Side-chain substitutions in a nanobody against a bacterial bAvd-like protein

The target is a bacterial bAvd-like domain-containing protein, or one domain of it: MAKEVDAITQIYDFVLWFIPKIDKFPRNRRFVLGDRIEVLTLEILELLIEAAYTRRKSTLLRTANLKLEKLRYLVRLAKDLQAINLKAYGHAAKLLDGAGRSIGGWLKYSENEKPQASV

The starting nanobody, numbered sequentially like the target, is: QVQLQESGGGLVQPGGSLRLSCAASGFISNFLMMRWYRQAPGEEREFVAFIVNIVNITNYADSVKGRFTISRDNGKNTLYLQMNSLKPEDTAVYFCVALGRSRRYSWGQGTQVTVSS

Backbone model:
Amino acid sequence: MAKEVDAITQIYDFVLWFIPKIDKFPRNRRFVLGDRIEVLTLEILELLIEAAYTRRKSTLLRTANLKLEKLRYLVRLAKDLQAINLKAYGHAAKLLDGAGRSIGGWLKYSENEKPQASV
Amino acid sequence: QVQLQESGGGLVQPGGSLRLSCAASGFISNFLMMRWYRQAPGEEREFVAFIVNIVNITNYADSVKGRFTISRDNGKNTLYLQMNSLKPEDTAVYFCVALGRSRRYSWGQGTQVTVSS
């Protein structure tokens, strides 16, 4: 199973599950915090899809990994500001951890296929 | 700033169909996501459907699943909502909403849908 399929699938599943929860954010959180979470999530998905179609994918994967770290912080902030409850936060954290492992594995695999890339 | 304008609303009998359109002044392919919301008199805005532009992921409110279909046509620069098997409960003003990369939502003006028994 290709690592790119796992990463894309996991972010896809997060979109499908979490974006509807943003629609239920309190109004004072929806357009400040919700918008930022949506943009980051969808940009990660775009970067992963693009990486599947390009040979020079490590920059794309590193950018996606950085955006994922930002996303983890914003999702925790959504819990701390009570836009999502603790159960939803726990599930979101689990999904993002899985996606992070898949992106990291994909990055390592793509770098190891070019053992001389660092020269 | 992208402007959104809905059309295709009107009066329809229960069981009937309508297709709403949302025309954009900019390219809809530049949006990350587009949505339909609706609002009945005296009620909060209610999510109807969304589409994620890059992969055509769609999602629907439970109340409209199987009856409504969201789609888009980049060539016509238009978002659609096909509404079948309409019920009086679907009576509302329907809004098109687009999420841009700058985290800014653009909202349409709304189009009235009335399903009279």

All structures and binding outcomes here are computed predictions, untested by experiment.

The first round makes I57T in the binder's CDR2, and the variant is predicted to engage the target less tightly than the starting design. Threonine is smaller and more polar than isoleucine, but neither version docks reliably, so no contact explains the decline. The starting design remains the incumbent.

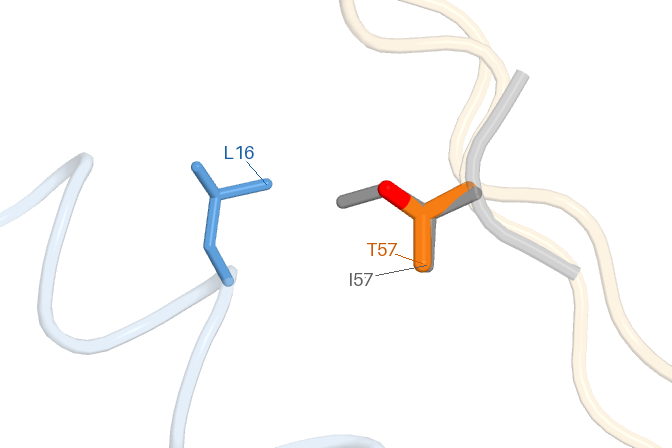
I57T near target L16, with the old binder laid onto the new pose, the old side chain gray, the new one orange and target residues blue. Only one of the repeated predictions is pictured each time, with dashes for its possible hydrogen bonds; the description keeps to bonds found in a majority of the models.

With L32T, in CDR1, computed affinity declines. A hydrophobic side chain gives way to a short polar one, but the binder's placement is too uncertain to say what is lost.

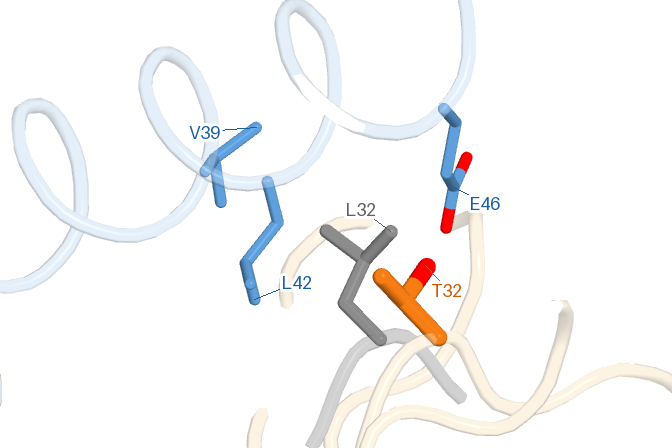
L32T with target V39, L42 and E46.

Next comes L32V, which is predicted to reduce binding. Valine keeps the hydrocarbon character with less reach, and again there is no dependable structure to interpret.

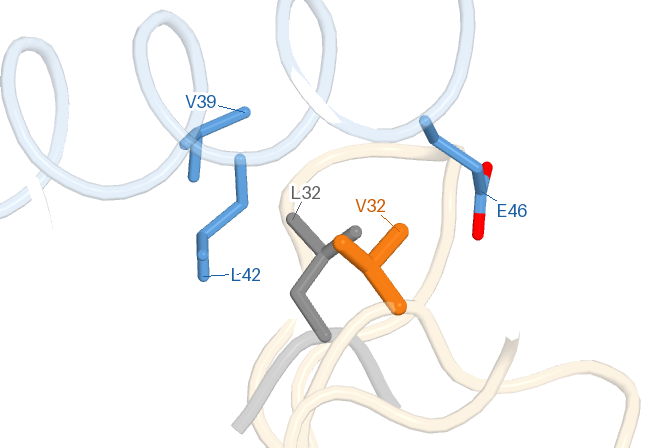
L32V with target V39, L42 and E46.

After L99F, in CDR3, the modelled interface is plausibly less stable. The aromatic ring leaves the docking unresolved, and the starting design stays.

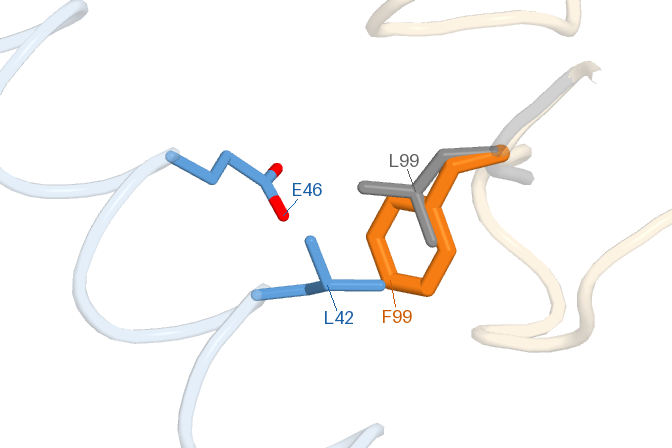
L99F near target L42 and E46, with the old binder laid onto the new pose.

R101H, also in CDR3, appears favorable to predicted binding. A well-defined complex emerges, with the histidine lying against target E43 and hydrogen bonding to it. Arginine can also pair with glutamate, so the compact ring may simply fit this spot better than a long, flexible chain. This variant becomes the incumbent.

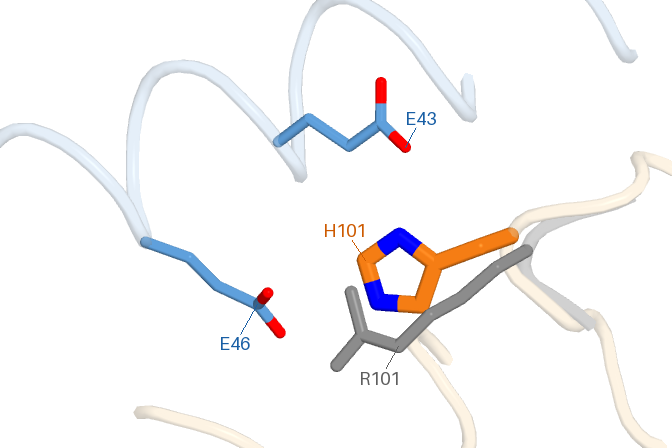
R101H with target E43 and E46.

The binder bearing F50H, in CDR2, is predicted to engage the target far less tightly than the incumbent. The phenylalanine rests on target I19 and P20, whereas with histidine the binder has no reliable placement. A polar ring is probably a poor partner for this hydrophobic surface.

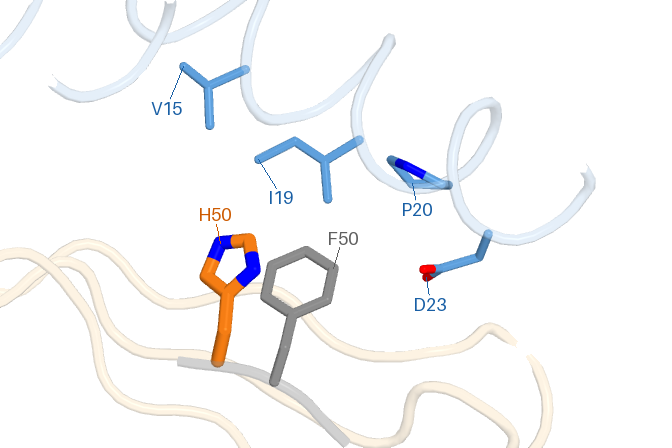
F50H with target V15, I19, P20 and D23.

For I57V, computed affinity falls sharply. Binder I57 now sits against target Y12 and V15, and removing one methyl group leaves the docking uncertain. Together with the threonine result, this suggests that the patch needs isoleucine's full reach.

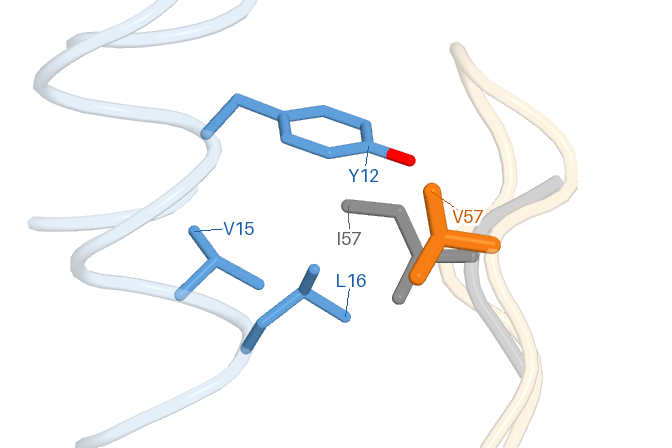
I57V with target Y12, V15 and L16.

M33S, in CDR1, is predicted to enhance binding greatly. Methionine touches target I19 and L42, while serine instead hydrogen bonds to target E38. Elsewhere, binder F50 loses contact with target P20, and binder Y105 loses its hydrogen bond to E38. A small hydroxyl side chain may serve that carboxylate well while letting the surfaces settle together, outweighing these losses. S33 joins H101 in the incumbent.

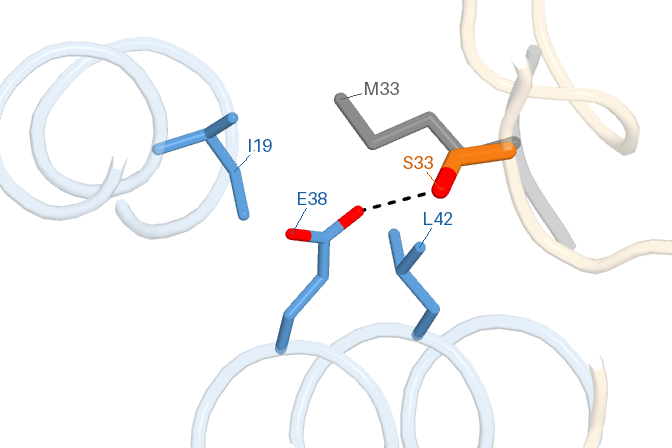
M33S with target I19, E38 and L42.

After S33W, the modelled interface is plausibly far less stable. The serine's hydrogen bond to target E38 disappears along with any trustworthy docking, probably because the indole is too large for the space.

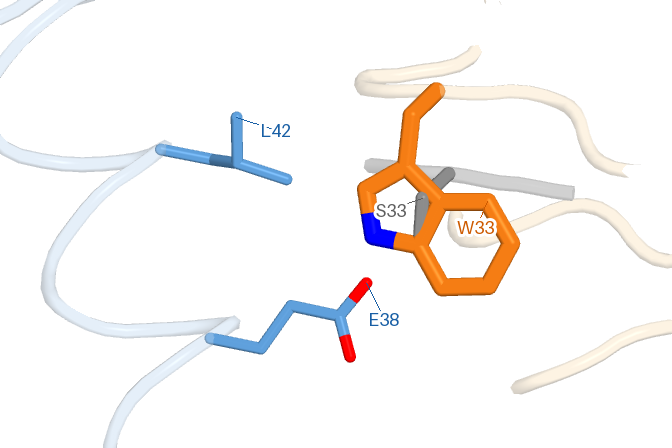
S33W with target E38 and L42.

Y105R, in CDR3, seems favorable to predicted binding. Arginine keeps the tyrosine's contacts with target F31 and D35 and adds a salt bridge to that aspartate. Binder L99 also gains contact with D35, and binder R35 no longer sits close to the like-charged target R30. The gain likely comes from better charge pairing with packing preserved, and R105 is carried forward.

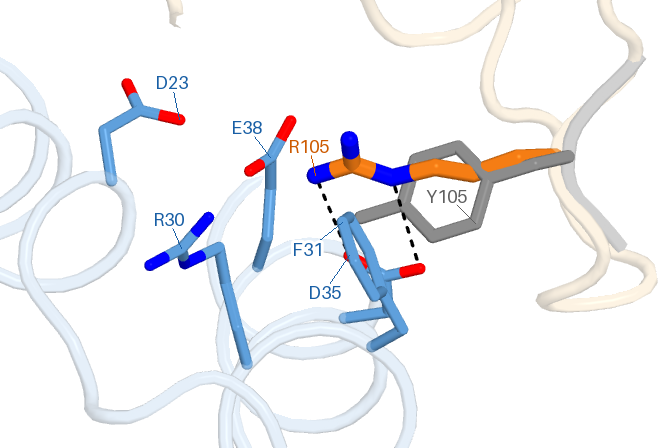
Y105R with target D23, R30, F31, D35 and E38.

The binder bearing F50D is expected to engage the target less tightly than the incumbent. It gives up the ring's contact with target I19 and places a negative charge near target D23. Repulsion may contribute, but the earlier histidine result points to lost hydrophobic contact as the shared cause.

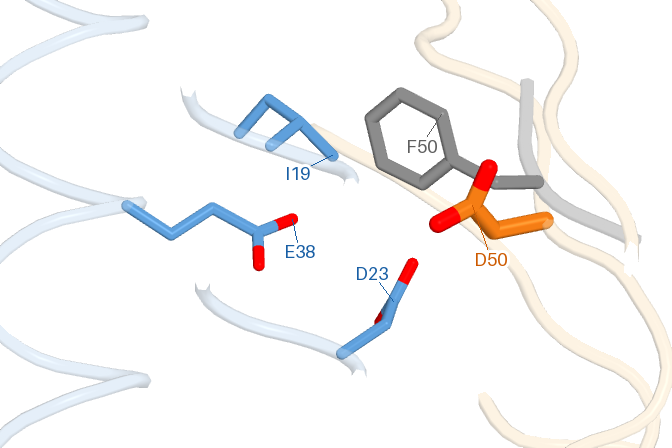
F50D with target I19, D23 and E38.

With L32E, computed affinity drops steeply. Glutamate still touches target V39 and L42, as leucine does, but brings its carboxylate close to target E43 and E46. Keeping the contacts apparently cannot offset a negative charge at the acidic edge of a hydrophobic patch.

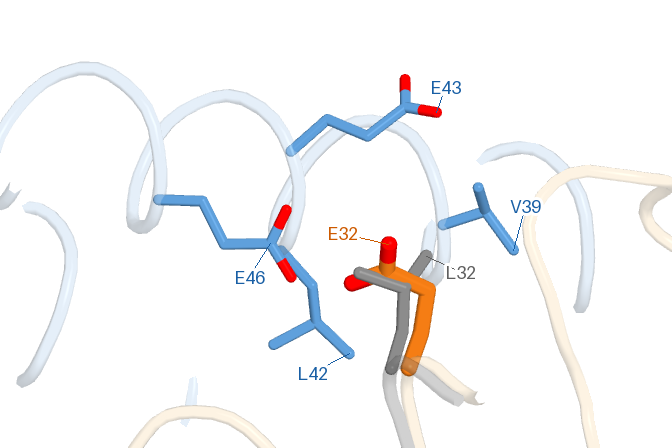
L32E with target V39, L42, E43 and E46.

S33L is predicted to reduce binding. Leucine only grazes target E38 and L42 and cannot make the serine's hydrogen bond, although binder F50 regains target P20. Methionine, tryptophan and leucine all trail serine, suggesting that this position rewards a small hydrogen-bond donor over hydrophobic bulk.

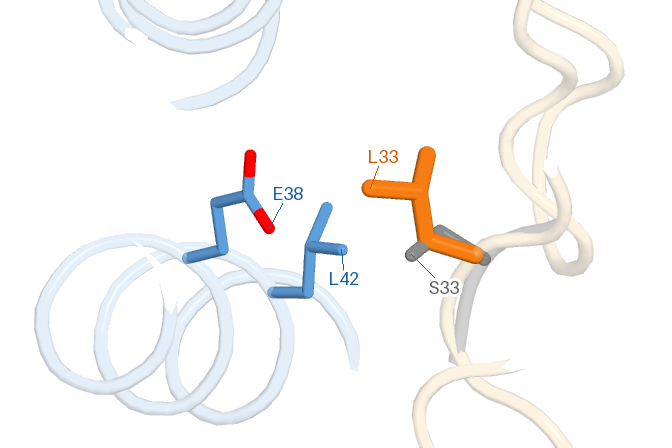
S33L with target E38 and L42.

After L32D, the modelled interface is plausibly much less stable. Aspartate loses the leucine's contacts with target V39 and L42 and lies near the negative charge of target E46. Binder R35 and Y37 gain contacts with target D23, including a hydrogen bond from Y37, but these evidently do not compensate. All four replacements for binder L32 are shorter or more polar, consistent with a need for a full-sized hydrophobic side chain.

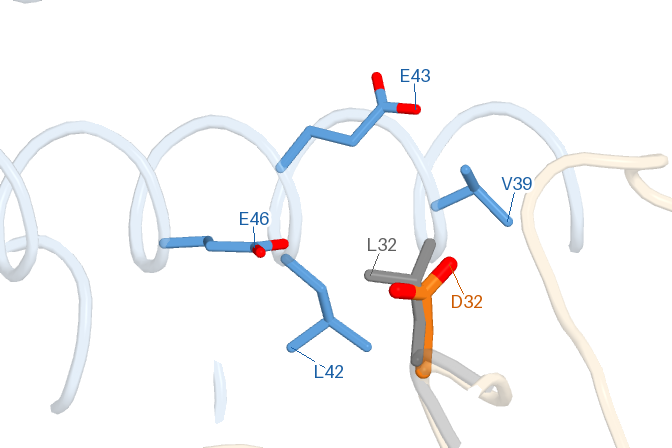
L32D with target V39, L42, E43 and E46.

H101F appears strongly unfavorable to predicted binding. The new ring still lies against target E43 but has no nitrogen to hydrogen bond with it. Elsewhere, binder Y37 gains contact with target F31, and binder R103 approaches the like-charged target K67. Histidine's advantage thus seems to involve its polarity as well as its shape.

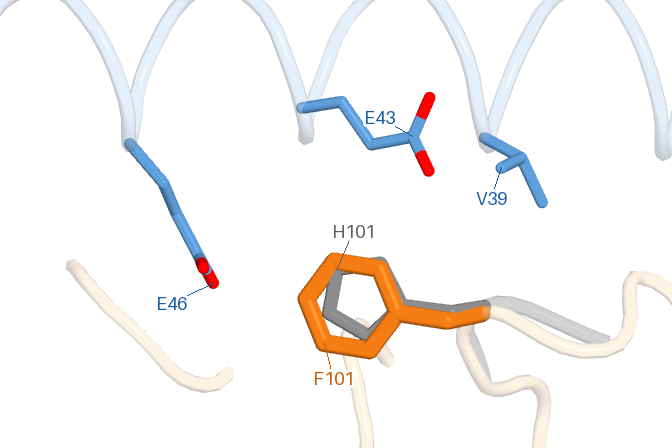
H101F with target V39, E43 and E46.

The binder bearing V55F, in CDR2, is predicted to engage the target less tightly than the incumbent. Phenylalanine keeps the valine's contacts with target Y12 and L45 and reaches I49 too, while binder F50 regains target P20. These added contacts do not explain the decline, though the larger ring may fit awkwardly.

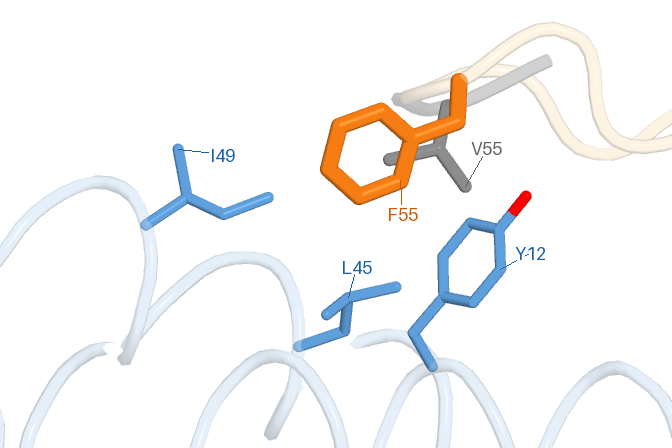
V55F with target Y12, L45 and I49.

With V55G, computed affinity declines. Glycine makes no consistent contact with the target, and neighboring binder I54 loses its contact with target L45. Valine probably both fills this spot and steadies the loop, and it is retained.

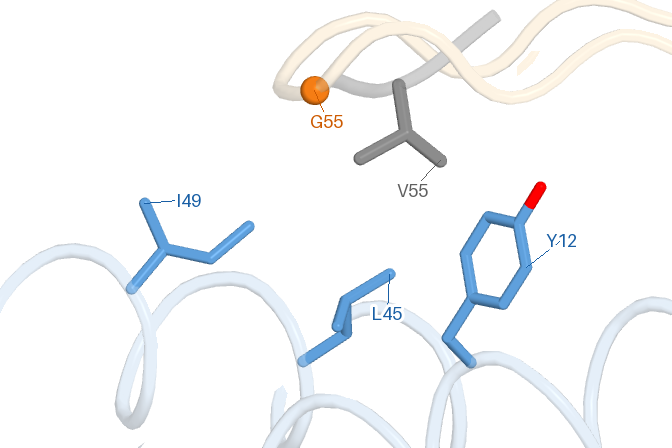
V55G with target Y12, L45 and I49.

The best design carries M33S, R101H and Y105R, and is predicted to bind far better than the start, through a confidently modelled interface: QVQLQESGGGLVQPGGSLRLSCAASGFISNFLSMRWYRQAPGEEREFVAFIVNIVNITNYADSVKGRFTISRDNGKNTLYLQMNSLKPEDTAVYFCVALGHSRRRSWGQGTQVTVSS

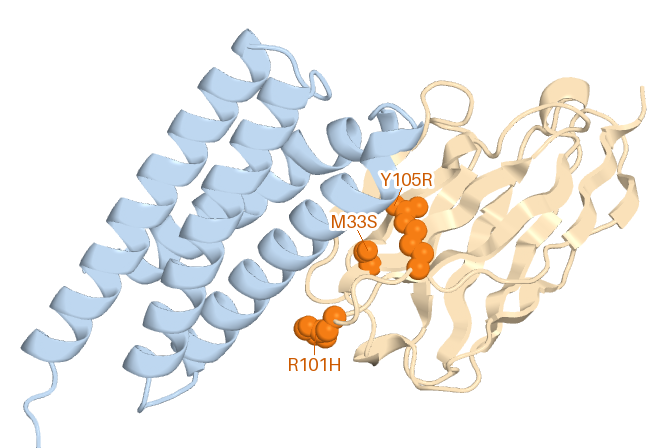
The whole final complex, with the target pale blue, the binder pale orange and the side chains that differ from the start as orange spheres.

On this helical face of the target, the predictions favor well-fitted hydrophobic side chains combined with polar partners for the acidic residues. The hydrophobic part rests on binder L32 against target V39 and L42, binder F50 against target I19, binder V55 against target Y12 and L45, and binder I57 against target Y12, V15 and L16. Binder V52 and I54 extend this cover over target L42, L45 and I49, and binder L99 lies across target D35, E38 and V39, though these contacts are less well tested.

For the polar part, the predictions favor a small hydroxyl at binder position 33 for target E38, a compact hydrogen-bonding ring at 101 for target E43, and arginine at 105 for target D35. Binder R35, never varied, adds salt bridges to target D23 and E38. The models disfavor negative charge at binder positions 32 and 50, a polar ring at 50, shorter side chains at 32 and 57, bulk at 33, a nonpolar ring at 101, and either an aromatic ring or glycine at 55.